User: I'm starting from a 78-residue minibinder against a sulfurtransferase from Gammaproteobacteria, and I want to understand what would make it bind better.
Target sequence: MLAELARDEDGFLINRNQWSEGVAEAMALEDGLTLTASHWDIIYFMQAYYDEFNHQPNARLFARAIKKKLGAEKGASIYLYKLFPDGPLKYANKYAGLPIPPSCI
Starting binder: GSLSEFIRELEEELWEKVEEQIEEYREEYADNRDIREILDEYSQELNSVKDLSPENKYKLLEYLEDLLEEDVEEVLAQ

Modelled complex:
């Protein structure tokens, strides 16, 4: 599945049209992560944000925007890092099939 | 194409409005470290959106204006 997809050196999809939930799950598994419903809440949030604004927030604004849309618990740093230990903004975008955020380069 | 020009003018006005609001908060709450940190993050975000198309920039600026006000109010309520 992943071998046929164009990806950058960090494993991010180059062509969003090739994204699917199955691709996201495969990318997460490659990184040692199994995507639960809680992970999907954040991934879909990031997709909706990007679809609405054509833009990616910095890490602080990401958490604040999640707090507004999904509630204070889910926007808390401890909650988000529990789901994405290596960085919620970076990896939510990776598994969403979106570009690496400029603030994560 | 006056619609495109109209949207450009609206986003420029809104961008300036948000920037002014940040500066007003900086003056009013100069002694509040939490608010200063929030305002720095919004200033960074404001700069990051300047290359977006006018329509996307306008929508995001409206969102940021609301979010900024909510953030400041939340810190003040603590």
């Amino acid at each position: 599945m992943l071998a046929e997809l164009a990806r950058d050196e960090d494993g991010f999809l180059i062509n969003r049209n090739q994204w699917s939930e199955g691709v996201a799950e495969a990318m997460a598994l490659e990184d040692g992560l199994t995507l639960t419903a809680s992970h999907w809440d954040i991934i879909y949030f990031m997709q909706a944000y990007y679809d609405e604004f054509n833009h990616q927030p910095n890490a602080r604004l990401f958490a604040r925007a999640i707090k507004k849309k999904l509630g204070a618990e889910k926007g808390a740093s401890i909650y988000l890092y529990k789901l994405f230990p290596d960085g919620p903004l970076k990896y939510a975008n990776k598994y969403a099939g979106l570009p690496i955020p400029p603030s994560c380069i | 194409g006056s619609l495109s020009e109209f949207i450009r003018e609206l986003e420029e006005e809104l961008w300036e409005k948000v920037e002014e609001q940040i500066e007003e908060y900086r003056e009013e709450y100069a002694d509040n470290r939490d608010i200063r940190e929030i305002l720095d993050e919004y200033s960074q975000e404001l700069n990051s959106v300047k290359d977006l198309s006018p329509e996307n920039k306008y929508k995001l600026l409206e969102y940021l204006e609301d979010l900024l006000e909510e953030d400041v109010e939340e810190v003040l309520a603590q």
Where does the binder sit?

Expert: In the model, the binder's second and third helices lie on a target surface made of one helix end (Tyr49 to Phe53), a loop (Asn54 to Asn58) and the next helix (Arg60 to Lys69). That surface mixes greasy spots, such as Phe53 and Leu61, with a row of positive charges: Arg60, Arg64, Lys67, Lys68 and Lys69. The binder faces it with several acids and a few greasy side chains. The structures and the binding effects we discuss are plausible, but they are all computed and nothing here has been measured.

User: Take Tyr42His first. What is the expected binding outcome relative to the starting design?

Expert: Tyr42 is on the binder's second helix and rests against the target's Leu61. The mutation is predicted to impair binding, so the starting design remains the current lead. The model gives His42 no reliable placement. A likely reason is that histidine is smaller and more polar than tyrosine, a poorer partner for a leucine.

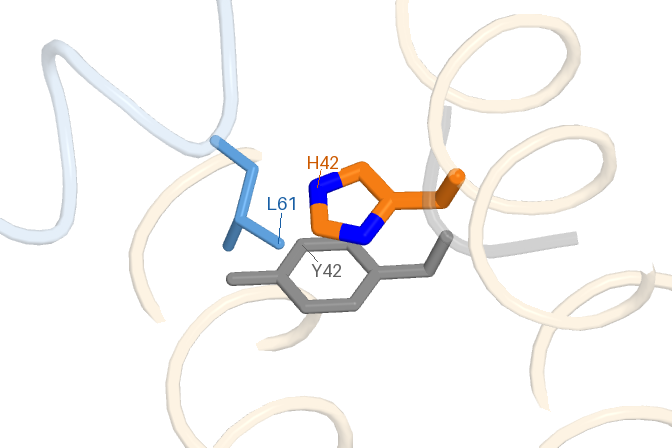
Tyr42His in close-up beside the target's Leu61, with the old side chain in gray, the new one in orange and the target in blue. Dashes in these pictures mark polar contacts in a single prediction; some don't hold up in repeat predictions, and the text doesn't count them.

User: Next, Asn56His. Does that design bind more tightly than the current lead?

Expert: Asn56 opens the binder's third helix and only grazes the target's Glu52, Phe53 and Asn54. Yes, the prediction is much tighter binding, and His56 is carried forward in the new lead. His56 now sits against Phe53 and Asn54, and the binder's Leu67 also reaches Arg64. The gain probably comes from putting an aromatic ring beside Phe53, where there was a small polar side chain.

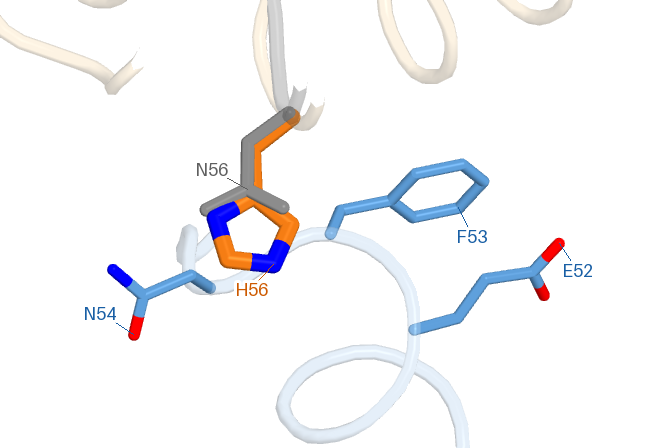
Asn56His in close-up, with the target's Glu52, Phe53 and Asn54.

User: What about His56Asp together with Glu70Asp? Is that pair likely to gain or lose affinity?

Expert: His56 has the contacts we just saw, and Glu70, further along the same helix, forms a salt bridge with the target's Lys68. The pair is predicted to lose a great deal of affinity, so the lead stands. Neither new aspartate is placed with confidence. Asp56 has no ring to offer Phe53, which may be part of the problem, but the two mutations can't be separated here.

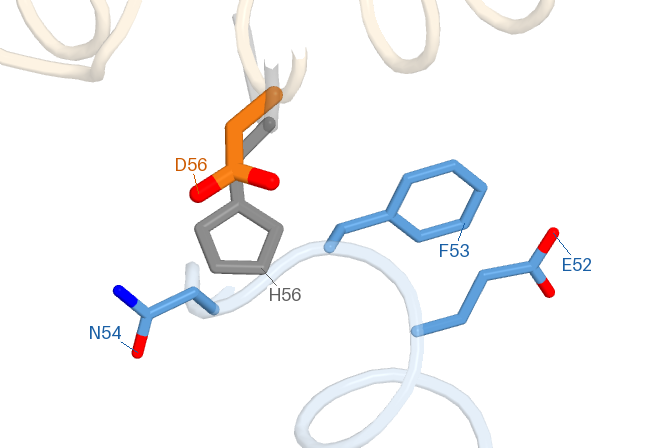
His56Asp in close-up, with the target's Glu52, Phe53 and Asn54.

User: Now Ile38Val with Glu74Phe. Stronger binder, weaker binder or no change?

Expert: Ile38, on the second helix, packs against the target's Arg60. Glu74, near the end of the third, forms salt bridges with Arg64 and Lys67. This one goes in the weaker bin, by prediction, and the lead is unchanged. Val38 hardly reaches Arg60, Phe74 lies against Lys67, and the binder's Glu45 loses its contact with Pro57. Phenylalanine has no charge to pair with Arg64 and Lys67, which probably hurts, though the shorter Val38 may contribute.

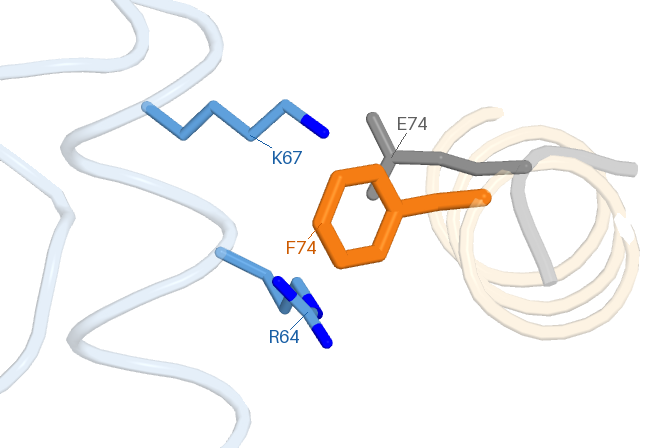
Glu74Phe in close-up, with the target's Arg64 and Lys67.

User: Would ordering Lys59Met plus Leu60Phe give me a better binder than the current lead?

Expert: These are neighbors on the third helix. Lys59 lies along the target's Phe53, and Leu60 packs against Phe53 and His55. No, the prediction is a much worse binder, and the lead stays. The model can't place either new side chain with confidence, so the contacts don't explain the loss or say which mutation matters more.

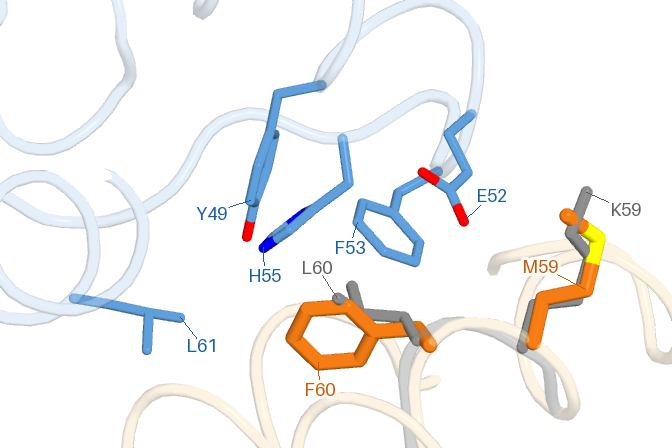
Lys59Met and Leu60Phe in close-up, with the target's Tyr49, Glu52, Phe53, His55 and Leu61.

User: And Glu41Gln with Leu60Arg: what outcome do you expect against the current lead?

Expert: Glu41, on the second helix, hydrogen-bonds to the target's Asn58 through both its side chain and its backbone, and it packs on Arg60. Leu60 still covers Phe53 and His55. Binding is expected to be badly impaired, so neither mutation is kept. Neither new residue has a dependable position. One plausible cause is that Arg60 on the binder brings a charge to a spot where a greasy side chain met Phe53, but Gln41 also gives up a negative charge near the target's own Arg60.

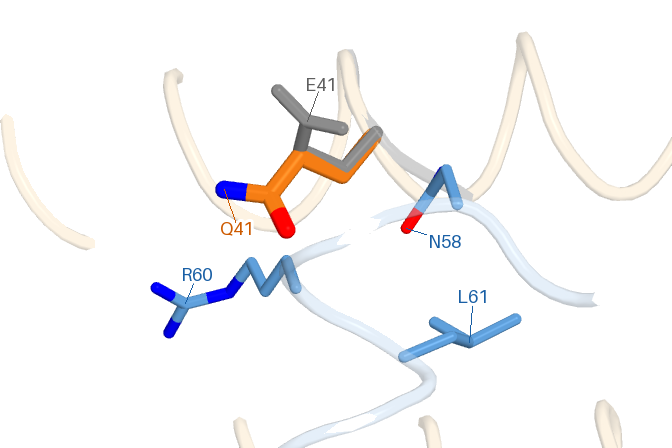
Glu41Gln laid onto the earlier design's pose, with the target's Asn58, Arg60 and Leu61.

User: Lys59Met again, this time with Glu70Gln. Does it bind more tightly than the lead?

Expert: Lys59 touches the target's Phe53, and Glu70 holds its salt bridge to Lys68. No, binding is predicted to be far weaker, and the lead is untouched. Again, neither replacement is confidently placed. Gln70 is neutral, so it can't form that salt bridge, which may account for some of the loss. How much is due to Met59 remains open.

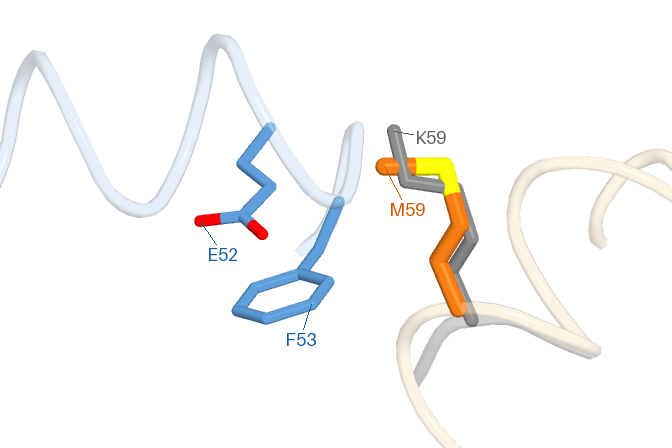
Lys59Met in close-up, with the target's Glu52 and Phe53.

User: Tyr63Phe on its own, then. Is it likely to gain or lose affinity?

Expert: Tyr63 is in the middle of the third helix, in contact with the target's Tyr49, Phe53, Ala65 and Lys68. Likely neither; the predicted affinity about holds, so the lead doesn't change. Phe63 keeps Phe53, Ala65 and Lys68, adds Lys69 and gives up Tyr49. Elsewhere, Glu41 and Glu45 lose hydrogen bonds to Asn58, and Glu45 leaves Pro57. Phenylalanine keeps the aromatic ring, which probably explains why so little changes.

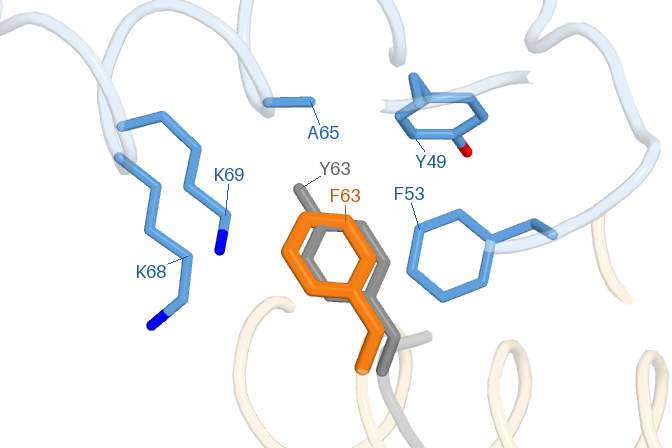
Tyr63Phe in close-up, with the target's Tyr49, Phe53, Ala65, Lys68 and Lys69.

User: How would you sort Leu64Glu with Glu70Ala: stronger, weaker or no change?

Expert: Leu64, on the third helix, only brushes the target's Leu61 in this lead, while Glu70 pairs with Lys68. The prediction is a much weaker binder, and the lead stays in place. Neither Glu64 nor Ala70 gets a trustworthy pose. Alanine has no charge for Lys68, a likely part of the loss, though an acid facing Leu61 may hurt as well.

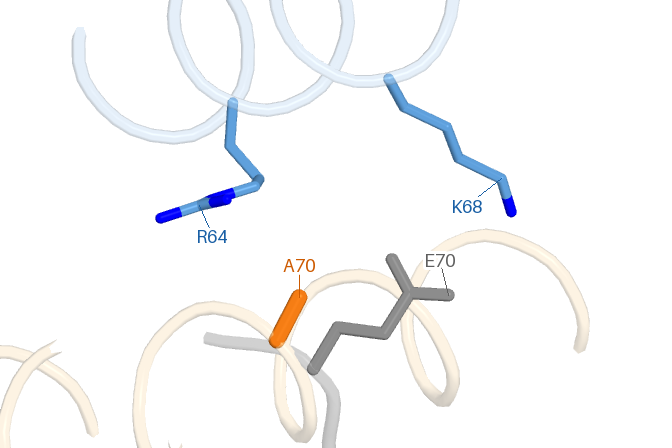
Glu70Ala in close-up, with the target's Arg64 and Lys68.

User: Suppose I combine Tyr63Phe with Asp71Glu. Would ordering that give me a better binder?

Expert: Tyr63 has the contacts described before, and Asp71, two turns further along, forms salt bridges with the target's Arg60 and Arg64. Yes, a better binder is predicted, and both mutations go into the new lead. Phe63 keeps all of Tyr63's contacts and adds Lys69, while Glu71 keeps both salt bridges. Some second-helix contacts disappear, including Tyr42 on Leu61, so the contact changes don't clearly explain the gain. Phe63 alone made little difference, which points to Glu71 or to the combination.

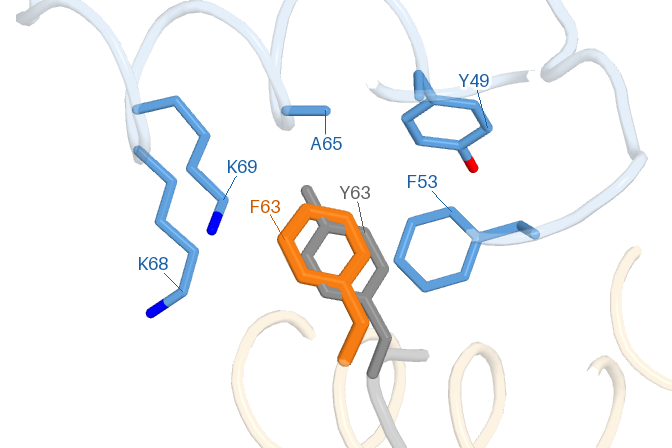
Tyr63Phe in close-up, from the design that also carries Asp71Glu, with the target's Tyr49, Phe53, Ala65, Lys68 and Lys69.

User: From that lead, what do you expect of Glu74Asn?

Expert: Glu74 still bridges the target's Arg64 and Lys67. The mutation is expected to impair binding severely, and the lead keeps its glutamate. Asn74 scarcely meets Arg64, although the binder's Leu67 picks up a contact there. Asparagine is neutral, so both salt bridges go, and that is the likely reason. Here the mutation stands alone, so the predicted loss belongs to it.

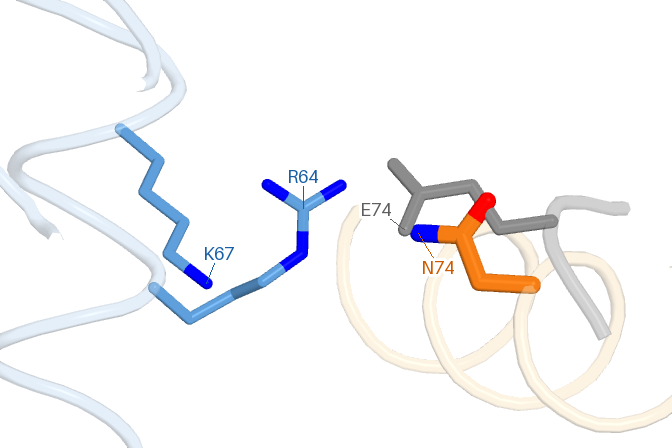
Glu74Asn in close-up, with the target's Arg64 and Lys67.

User: Does Leu60Gln with Leu64Met bind more tightly than the current lead?

Expert: Leu60 packs against the target's Phe53 and His55, and Leu64 against Leu61. No, much weaker binding is predicted, and both leucines stay. Gln60 hydrogen-bonds to Tyr49 and still meets Phe53, but His55 is lost. Met64 has only a faint contact with Leu61, which the binder's Leu67 now touches instead. A polar side chain probably suits the greasy spot at position 60 poorly, but Met64 could share the blame.

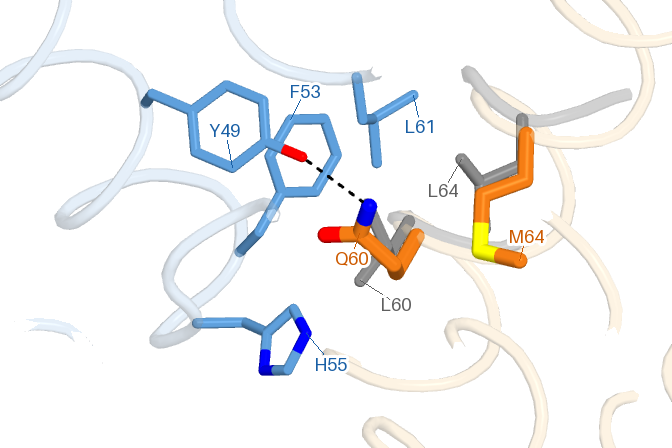
Leu60Gln and Leu64Met in close-up, with the target's Tyr49, Phe53, His55 and Leu61.

User: Val49Ala looks like a small change. Would it gain or lose affinity?

Expert: Val49 is near the end of the second helix, against the target's His55. The design is predicted to gain affinity, and Ala49 is carried forward. The new side chain makes only slight contact with His55, so the contacts don't explain the improvement. Perhaps the smaller residue relieves some crowding, but the model doesn't show that directly.

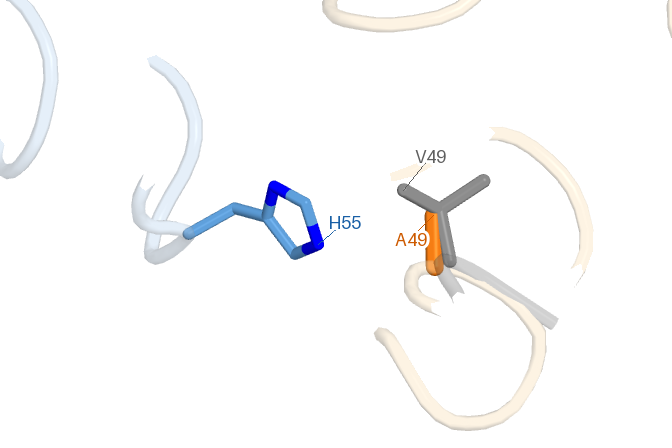
Val49Ala in close-up, with the target's His55.

User: Now Glu41Asp and Asp66Glu, an acid for an acid at both positions. Which bin?

Expert: Glu41 hydrogen-bonds to the target's Asn58 and packs on Arg60, and Asp66, on the third helix, has a salt bridge with Lys68. This is predicted to be a stronger binder, and both mutations join the lead. Asp41 hydrogen-bonds to Asn58 through its backbone and gains a salt bridge to Arg60. Glu66 keeps its salt bridge and also packs along Lys68. Ile38 and Tyr42 now touch Arg60, and Glu45 touches Pro57. The extra charge pairing with Arg60 may help, but the two mutations weren't tested apart.

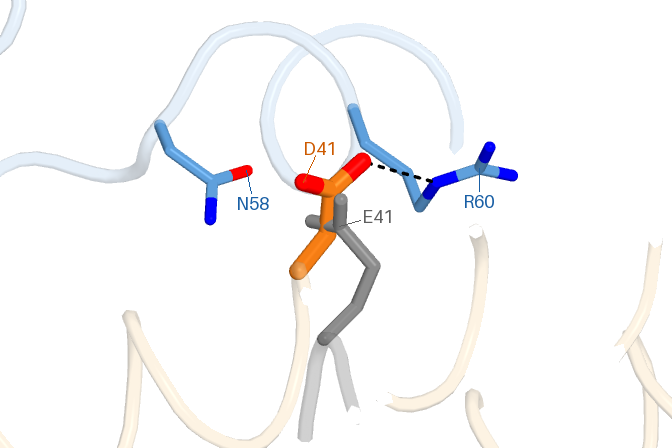
Glu41Asp in close-up, with the target's Asn58 and Arg60.

User: Would ordering Glu45Lys improve on that?

Expert: Glu45, on the second helix, packs on the target's His55, Pro57 and Leu61 and hydrogen-bonds to Asn58, both to its side chain and to its backbone. No, a far worse binder is predicted, and the lead stands. Lys45 keeps only Leu61 and comes close to Arg60. Asp41 still hydrogen-bonds to Asn58 but no longer packs on Arg60. Two positive charges near each other repel, a likely reason for the loss.

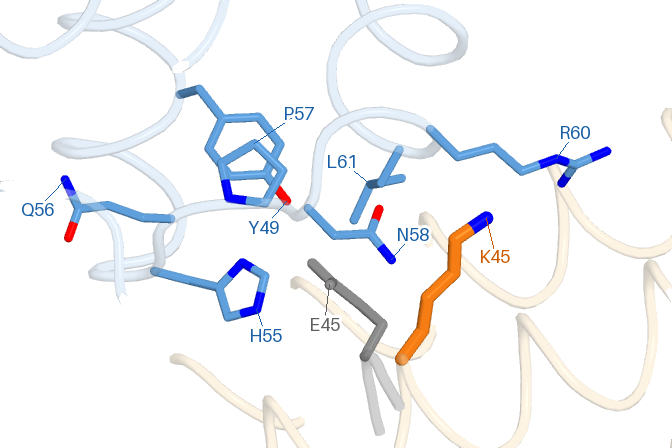
Glu45Lys in close-up, with the target's Tyr49, His55, Gln56, Pro57, Asn58, Arg60 and Leu61.

User: And Glu45Leu with His56Arg, relative to the current lead?

Expert: Glu45 has the contacts just listed, and His56 sits on the target's Phe53 and Asn54. Binding is expected to be strongly impaired, so neither mutation is kept. Leu45 packs on Asn58 and Leu61, while Arg56 hydrogen-bonds to the backbone of Asp51 and Glu52 and packs on Glu52 and Phe53. Leucine's side chain can't hydrogen-bond to Asn58, which probably matters, but Arg56 may also contribute.

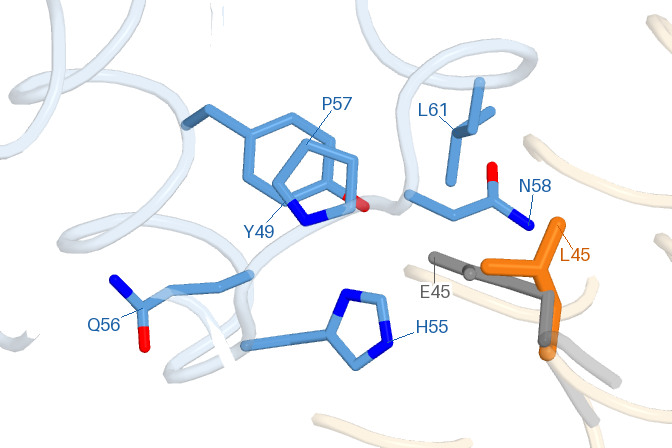
Glu45Leu in close-up, with the target's Tyr49, His55, Gln56, Pro57, Asn58 and Leu61.

User: So which design is best overall?

Expert: The lead with Glu41Asp, Val49Ala, Asn56His, Tyr63Phe, Asp66Glu and Asp71Glu. It is predicted to bind far better than the starting design, and its modelled interface is confident.
Best design: GSLSEFIRELEEELWEKVEEQIEEYREEYADNRDIREILDDYSQELNSAKDLSPEHKYKLLEFLEELLEEEVEEVLAQ

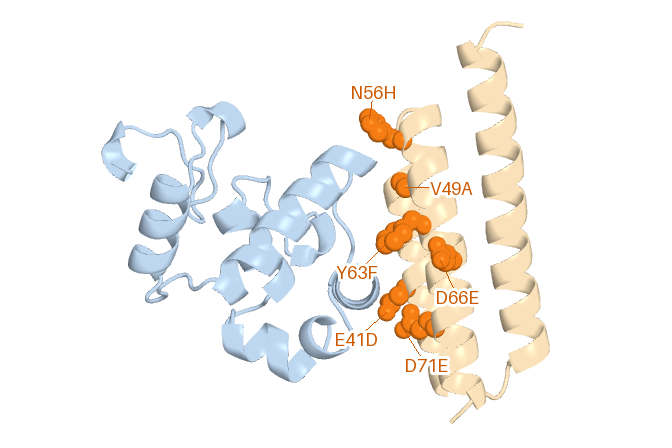
The whole final complex, with the target in pale blue, the binder in pale orange and the side chains that differ from the start as orange spheres.

User: What does this target want from a binder?

Expert: The predictions favor acids facing its positive charges. Glu74 is the clearest case, for Arg64 and Lys67: asparagine alone cost a lot, and phenylalanine also lost, in a pair. Glu70 and Glu66 serve Lys68, Glu71 serves Arg60 and Arg64, and Asp41 serves Arg60. Every replacement of Glu70 lost badly, even aspartate, but always alongside another mutation.

Around the loop, keep Glu45 for Asn58 and its neighbors, and avoid a positive charge there. A small alanine at 49 is favored beside His55.

For the greasy spots, the predictions favor His56 and Phe63 near Phe53, Leu60 on Phe53 and His55, and Tyr42 and Leu64 by Leu61. Phenylalanine and tyrosine look about equal at 63. Leu60 did badly as phenylalanine, arginine or glutamine, and Lys59 as methionine, but only in pairs, so the advice to leave them alone is more tentative.